The target is the peptidyl-prolyl cis-trans isomerase FKBP1A.

Target sequence: MGVQVETISPGDGRTFPKRGQTCVVHYTGMLEDGKKFDSSRDRNKPFKFTLGKQEVIRGWEEGVAQMSVGQRAKLIISSDYAYGATGHPGIIPPHATLVFDVELLKLE

Starting minibinder sequence: MTLEELEKRAKEVIKNFRESLEMIKKEKDREKKRKGLFMARLLGLQVESLLEQIKNNDEESAREIYRKLLRKFRYYMRFYRRFKREFKAQ

Predicted structure:
């Protein structure tokens, strides 16, 4: 499966991130049971990453690439596209499916 | 602990996060680097936000916020020690 993109609010349907572009997003990261482990909205500061630079987990690379500007979507990311059998001690358990509520604010 | 000392200690934690990012950037395995950088950047942003909250609160509230910062740093250090072990194994 890898990553499933479920639209919460549509984007413009035309402007999609390309490799090398900086994506500016808000996100809330949750475990499958809904437990939040991070949110840029709590900080009132968007998160920026450059697509194709391997700066984010694979589920984000492939998931955000499918989003158009303005879109808000739930990214449901299987563990093999996230942290796998290792997890991230104290934060993400082994084999965890992650859910990210992501809004693509703009491209730079 | 005074607000001034709390801020100083919080800034030291942020400096440690930033230094660890430089070490993670040296990782040759692209998948390991990807995972390490993503989580470290997210935790660094959380810690920076907590520093701002310390600056804007009374001493009692700031101490509680600093305890949250230390907990996040301890979780990160477990990750970072594991990352370093795997890095050396390559």
């Amino acid at each position: 499966m890898g990553v499933q993109v479920e639209t919460i609010s549509p984007g413009d349907g035309r402007t999609f991130p390309k490799r090398g572009q900086t994506c500016v997003v808000h996100y809330t990261g949750m475990l499958e049971d809904g437990k939040k482990f991070d949110s840029s909205r709590d900080r009132n500061k968007p998160f920026k990453f450059t697509l194709g630079k391997q700066e984010v987990i694979r589920g984000w690379e492939e998931g955000v690439a499918q989003m158009s500007v303005g879109q808000r979507a739930k990214l449901i990311i299987s563990s093999d596209y996230a942290y796998g059998a290792t997890g991230h001690p104290g934060i993400i358990p082994p084999h965890a499916t992650l859910v990210f509520d992501v809004e693509l604010l703009k491209l730079e | 602990m005074t607000l001034e000392e709390l801020e100083k200690r919080a800034k030291e934690v942020i400096k440690n996060f930033r230094e660890s990012l430089e070490m993670i950037k040296k990782e040759k395995d692209r998948e390991k680097k990807r995972k390490g950088l993503f989580m470290a950047r997210l935790l660094g942003l959380q810690v920076e936000s907590l520093l701002e909250q310390i600056k804007n609160n009374d001493e009692e509230s700031a101490r509680e916020i600093y305890r949250k910062l230390l907990r996040k740093f301890r979780y990160y250090m477990r990750f970072y020690r594991r990352f370093k072990r795997e890095f050396k194994a390559q």

All structures and changes in binding described here are computed predictions, not laboratory measurements.

Consider R82->K. Relative to the starting design, predicted affinity is about the same. R82, on the binder's third helix, rests against target loop residue T86. Lysine keeps the positive charge and a long, flexible side chain, which may be why the swap matters little, although its placement is uncertain. The starting design remains the current lead.

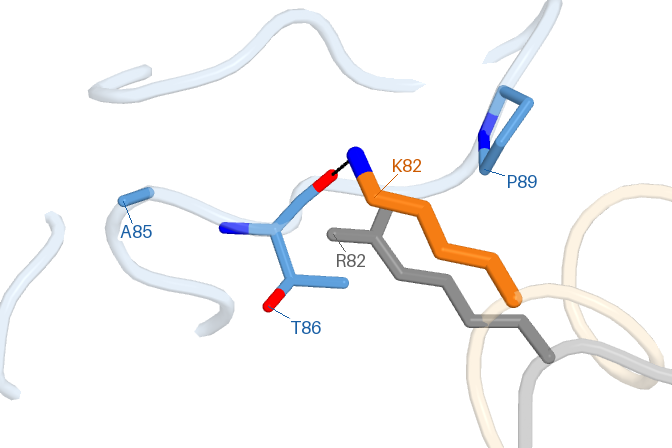
R82->K beside target A85, T86 and P89, with the old side chain in gray, the new one in orange and target residues in blue. Each close-up shows one of several predicted models, with close polar atoms joined by dashes; a bond that most other predictions lack is treated as absent in the text.

The R34->S variant is predicted to bind less strongly. R34, on the binder's second helix, lies along target Q54, V56 and I57. The variant has no reliable bound arrangement, but serine is probably too short to cover the surface that arginine reaches.

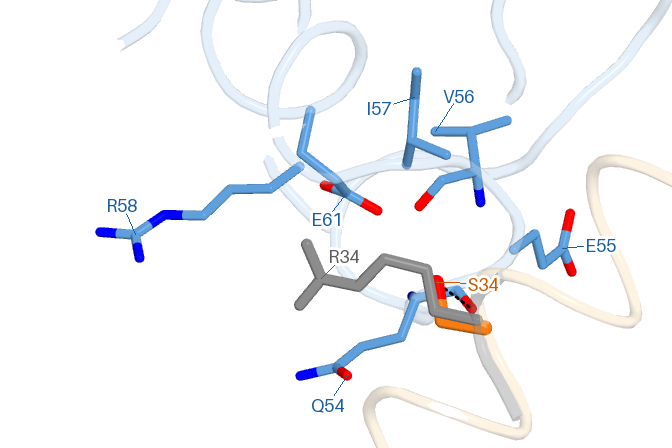
R34->S, with the target stretch from Q54 to R58 and nearby E61.

M39->Q + L45->W: a worse binder in the prediction. On the second helix, binder M39 touches target Y83 and H88, while binder L45 meets target R43 and F47. Glutamine puts a polar amide against aromatic rings, and tryptophan adds considerable bulk. Either could hurt, but the changes come together and neither new side chain can be placed with confidence.

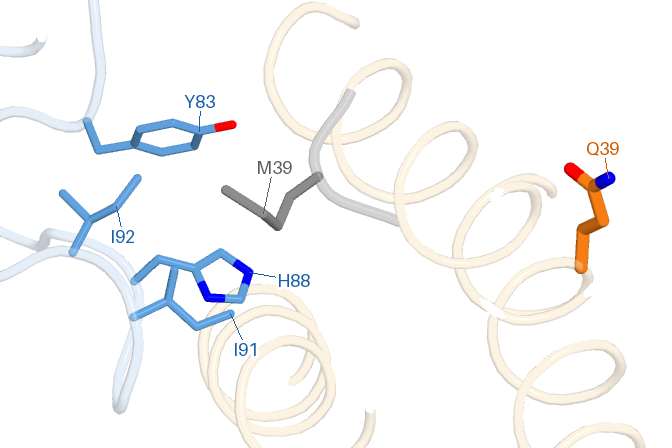
M39->Q near target Y83, H88, I91 and I92, with the variant laid onto the earlier design's pose.

Consider R34->H. Relative to the current lead, computed affinity is lowered. Histidine is larger than serine, yet it lacks arginine's reach and is mostly uncharged at neutral pH. Its contacts are uncertain, but a compact ring may be unable to follow target Q54, V56 and I57 as a flexible chain does.

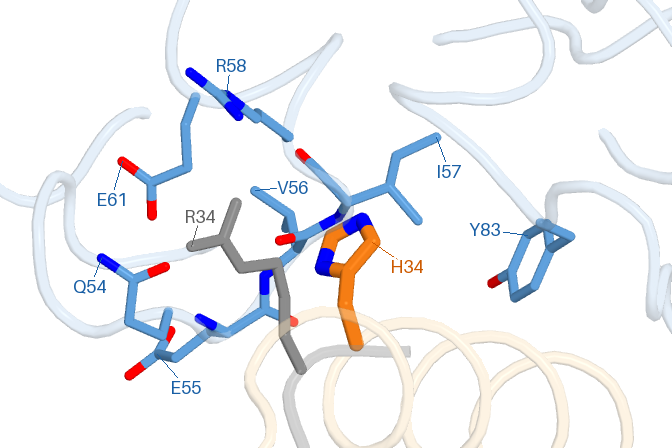
R34->H overlaid on the earlier pose, with target residues including Q54, V56, I57 and E61.

The F38->L + R41->H variant is expected to bind less strongly. Binder F38 sits in a hydrophobic pocket formed by target F47, V56, I57, W60 and F100. Binder R41 leans on target F47, hydrogen-bonds to the backbone of K48 and forms a salt bridge with E55. Leucine would fill less of the pocket, and histidine would struggle to keep those polar links. With no dependable structure for the variant, the two possible costs cannot be separated.

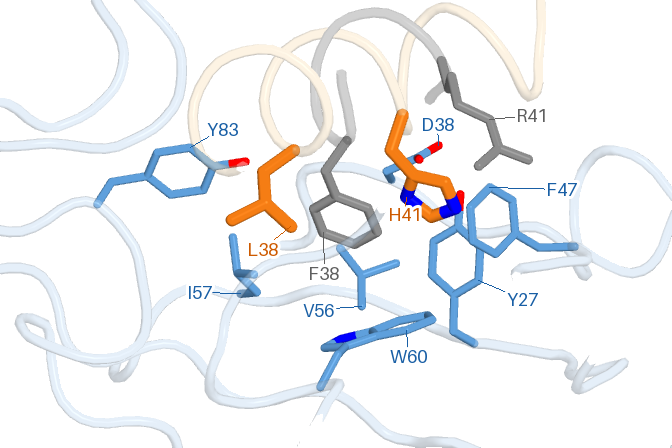
F38->L + R41->H superimposed on the earlier pose, among target residues including Y27, F47, V56 and W60.

F38->E: weaker predicted binding. Here the binder's pocket residue changes alone. Glutamate's position is unresolved, but burying a carboxylate among target F47, V56, I57 and W60 would strip away its water with little compensation. The likely lesson is that this pocket needs a nonpolar occupant.

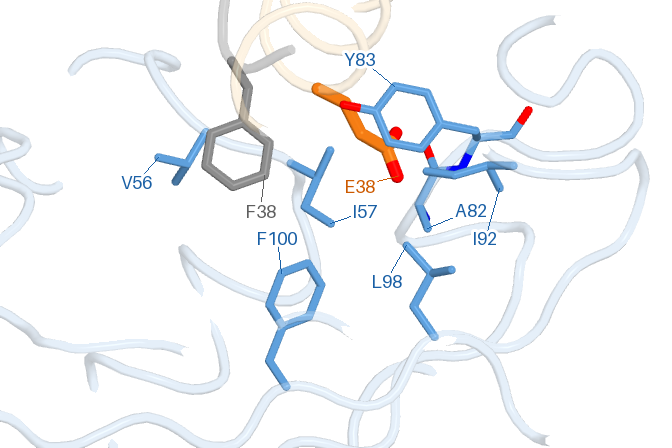
F38->E laid onto the earlier pose, with target residues including V56, I57, Y83 and F100.

Consider R34->D. Modelled affinity falls below that of the current lead, and the variant settles into no clear binding position. Aspartate shortens the side chain facing target Q54, V56 and I57 and reverses its charge. Serine, histidine and aspartate all give up both length and a dependable positive charge, so either property could underlie the preference for arginine.

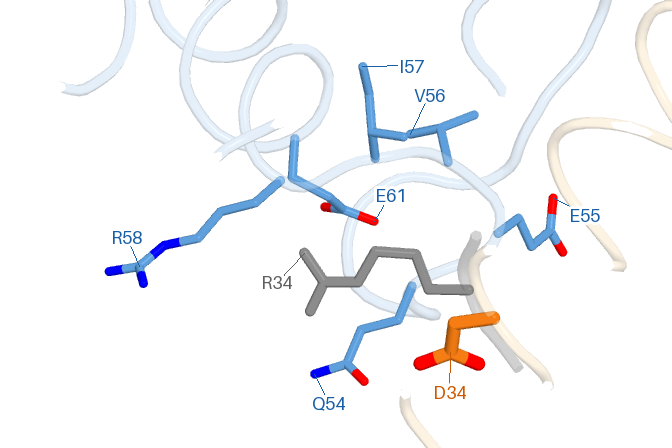
R34->D alongside target Q54, E55, V56, I57, R58 and E61.

The F38->L + M39->V variant is predicted to bind less strongly. Both binder residues stay hydrophobic but shrink, one in the pocket and the other beside target Y83 and H88. Their new contacts are uncertain. Hydrophobicity alone appears insufficient without the right size and shape, and valine also suits a helix less well than methionine. Neither change can be blamed individually.

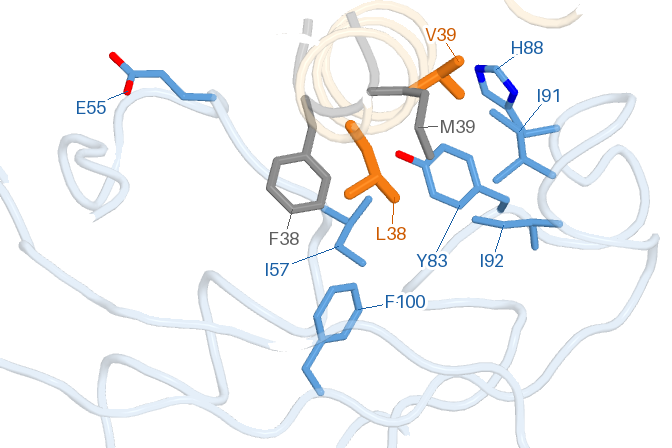
F38->L + M39->V on the earlier pose, with target residues including I57, Y83, H88 and F100.

K35->Q + S49->D: a far better binder by prediction, and this variant becomes the current lead. Binder K35 touches target Y83 and hydrogen-bonds to it through its own backbone. Q35 gives up that bond, but touches both A82 and Y83 and hydrogen-bonds to the target backbone at A82. Binder D49, like the serine before it, rests against target R43, now with a complementary charge, although no salt bridge appears there.

Elsewhere, binder M39 reaches target I91, binder E52 forms a salt bridge with target K45, and binder K72 hydrogen-bonds to the backbone of target F37. Binder L43 and Q46 lose their packing against target I91 and D38, respectively. The gain could come from either change or from both.

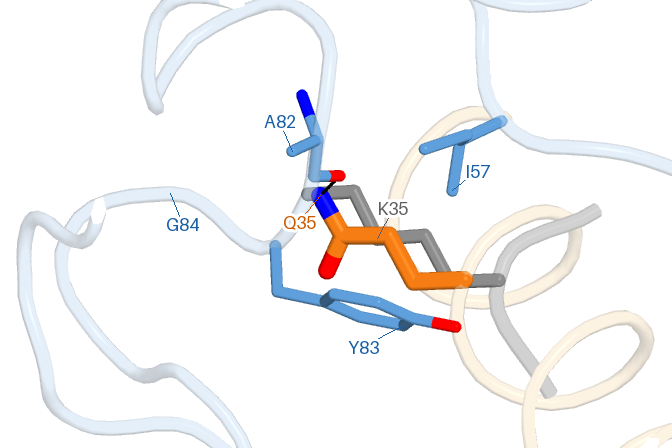
K35->Q beside target I57, A82, Y83 and G84.

Consider N16->K. Against the current lead, predicted affinity is sharply lowered. Position 16, on the binder's first helix, makes no steady target contact with either side chain. Yet binder R30, K33 and L37 gain contacts around target Q54 and E55, while the binder loses the R34 hydrogen bond to target Q54, the M39 contact with target I91 and the E52 salt bridge. This suggests a shift in how the binder sits, though local contacts do not explain why.

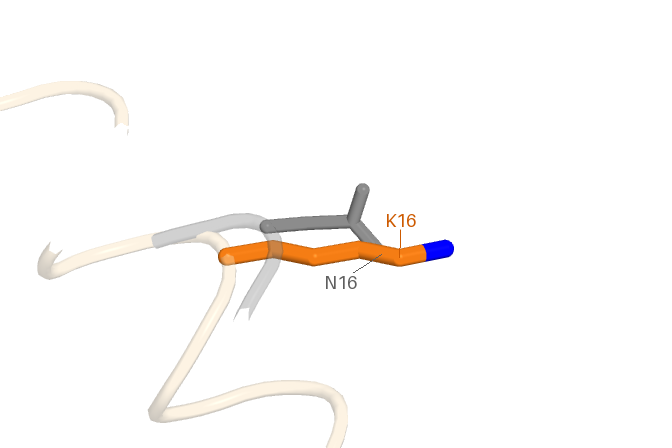
N16->K with the old binder laid onto the new pose and no target residue close enough to draw.

The N16->K + K68->R variant is expected to bind far less strongly. Neither position holds a steady contact with the target, before or after. Binder R34 gains a salt bridge with target E61 but loses its hydrogen bond to Q54 and its packing against I57 and R58, so a new salt bridge does not guarantee a better interface. Since N16->K fares very poorly alone, the result shows only that K68->R fails to rescue it.

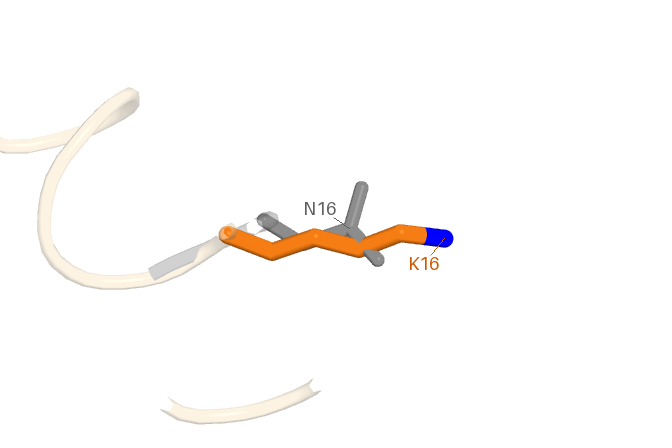
N16->K in the paired variant, with the old binder overlaid on the new pose and no target residue within drawing range.

Q46->V: a much worse binder in the prediction. In the current lead, Q46 on the second helix only grazes target F37, D38 and R43, so its contacts hardly account for so large a loss. Valine cannot be placed reliably. It may be a poor match because it is short, branches close to the helix backbone and offers no side-chain hydrogen bonds to a partly charged patch.

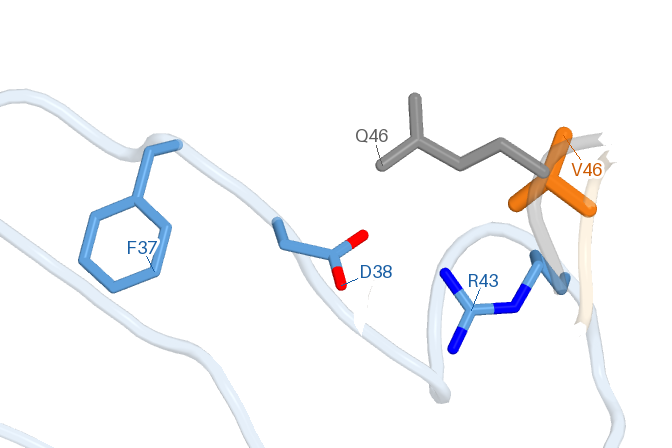
Q46->V near target F37, D38 and R43.

Consider T2->S. Computed affinity is raised, and the change joins the current lead. Position 2 lies in a loop at the binder's amino terminus, where neither residue steadily touches the target. On the first helix, binder N16 gains contact with target I91, and binder M23 with target H88 and P89. Binder R34 loses its hydrogen bond to target Q54 and its contact with I57, and the binder's E52 salt bridge disappears. How removing a distant methyl group produces this trade is unclear.

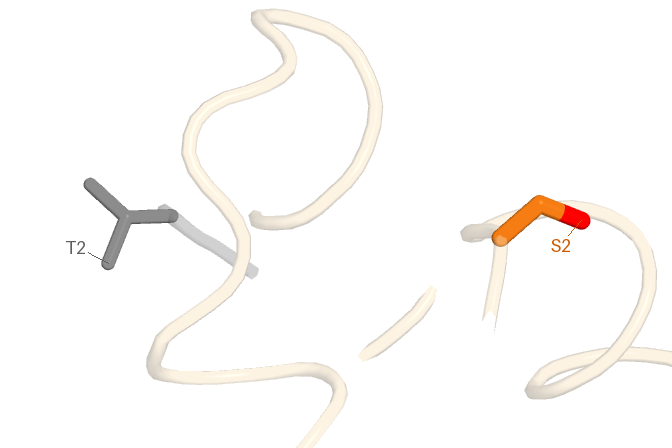
T2->S with the old binder superimposed on the new pose and no target residue near enough to show.

The F83->L variant is predicted to bind more strongly and becomes the current lead. Binder position 83, on the third helix, has no lasting target contact in either form. Nevertheless, the backbones of binder Q35 and M39 now hydrogen-bond to target Y83, and M39 also reaches target F37. Binder N16, M23 and R34 lose contacts with target I91, H88 and R58, respectively. The smaller side chain may let the helices settle differently, an indirect effect that the contacts cannot establish.

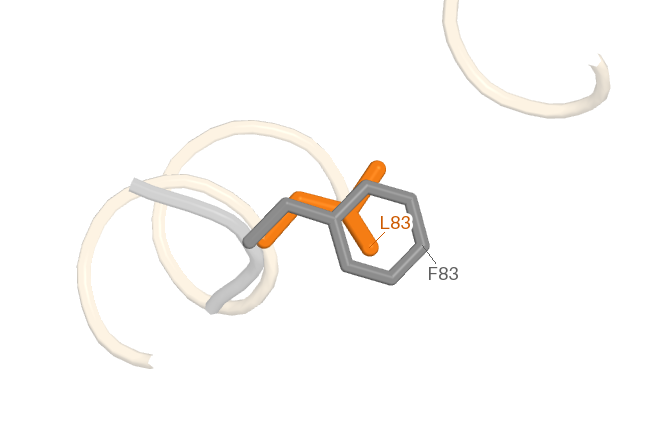
F83->L on the binder, with no target residue close enough to draw.

L45->N + D49->A: essentially no change in predicted binding, so the current lead stays. Binder N45 keeps leucine's contact with target R43 but loses the one with F47, and binder A49 still touches R43. Unless the two changes offset each other, this edge of the interface needs neither a hydrophobic residue at 45 nor a negative charge at 49.

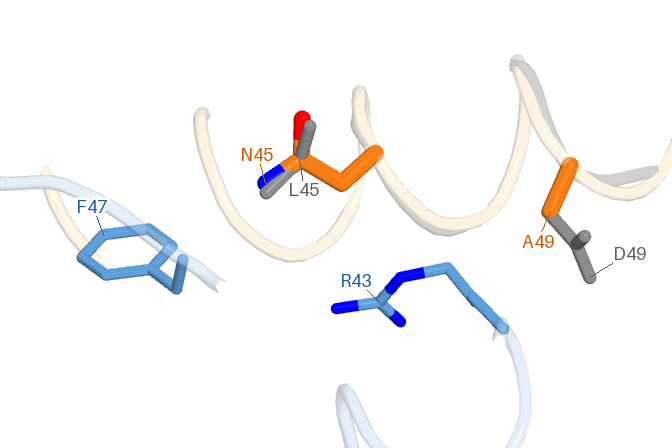
L45->N + D49->A beside target R43 and F47.

Consider M39->W. Relative to the current lead, modelled affinity is greatly lowered. Tryptophan touches the same target residues as methionine, namely F37, Y83, H88, I91 and I92, and adds a hydrogen bond to H88. However, the backbone hydrogen bonds from binder positions 35 and 39 to target Y83 vanish, as do the bond from binder S20 to target H88 and the contact of binder L43 with target I91. The rigid ring probably disturbs a close fit that flexible methionine allows.

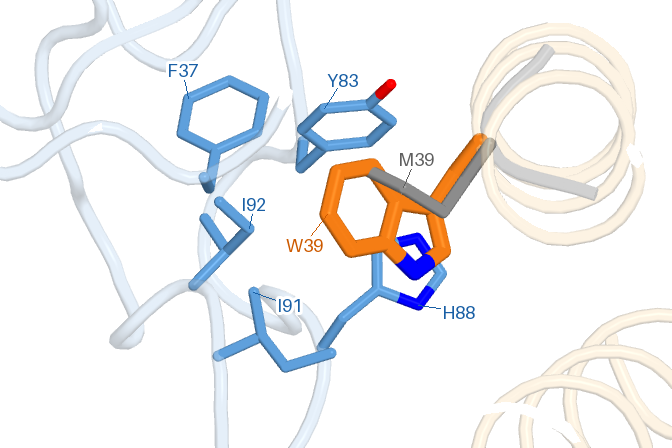
M39->W among target F37, Y83, H88, I91 and I92.

The Q35->A variant is expected to bind about as strongly as the current lead, and is not carried forward. Alanine loses the hydrogen bond and packing with target A82 but keeps both the backbone bond and the contact with Y83, while binder R34 regains target R58. Glutamine's amide therefore seems dispensable in this background, however useful its hydrogen bond looks.

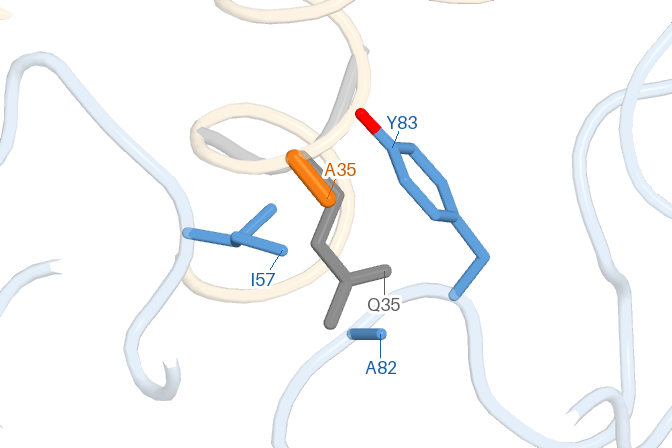
Q35->A next to target I57, A82 and Y83.

The best design overall carries T2->S + K35->Q + S49->D + F83->L. It is predicted to bind far better than the starting design, and its interface is modelled with confidence.

Final sequence: MSLEELEKRAKEVIKNFRESLEMIKKEKDREKKRQGLFMARLLGLQVEDLLEQIKNNDEESAREIYRKLLRKFRYYMRFYRRLKREFKAQ

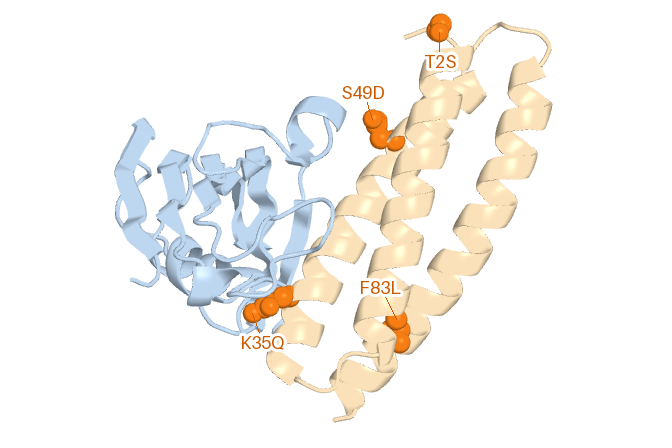
The whole final complex, with the target in pale blue, the binder in pale orange and the side chains that differ from the start as orange spheres.

Against FKBP1A, the predictions favor a binder whose second helix carries most of the interface. Position 38 suits a large nonpolar side chain, here phenylalanine, in the pocket of target F47, V56, I57 and W60. Position 39 suits flexible, hydrophobic methionine against target F37, Y83, H88, I91 and I92, with the binder backbone at 35 and 39 close enough to hydrogen-bond to Y83.

Around this core, long polar side chains are favored. Binder R34 hydrogen-bonds to the backbone of target V56, and binder Q46 to target D38 and the backbone of F37. Binder R41 pairs with target E55, although its contribution is never isolated. Binder side chains at 35, 45 and 49 appear more tolerant, while serine at 2 and leucine at 83 seem to help indirectly.

The predictions argue against a negative charge at binder position 38, shrinking 38 and 39 together, tryptophan at 39, shorter replacements for R34, valine at 46 and lysine at 16.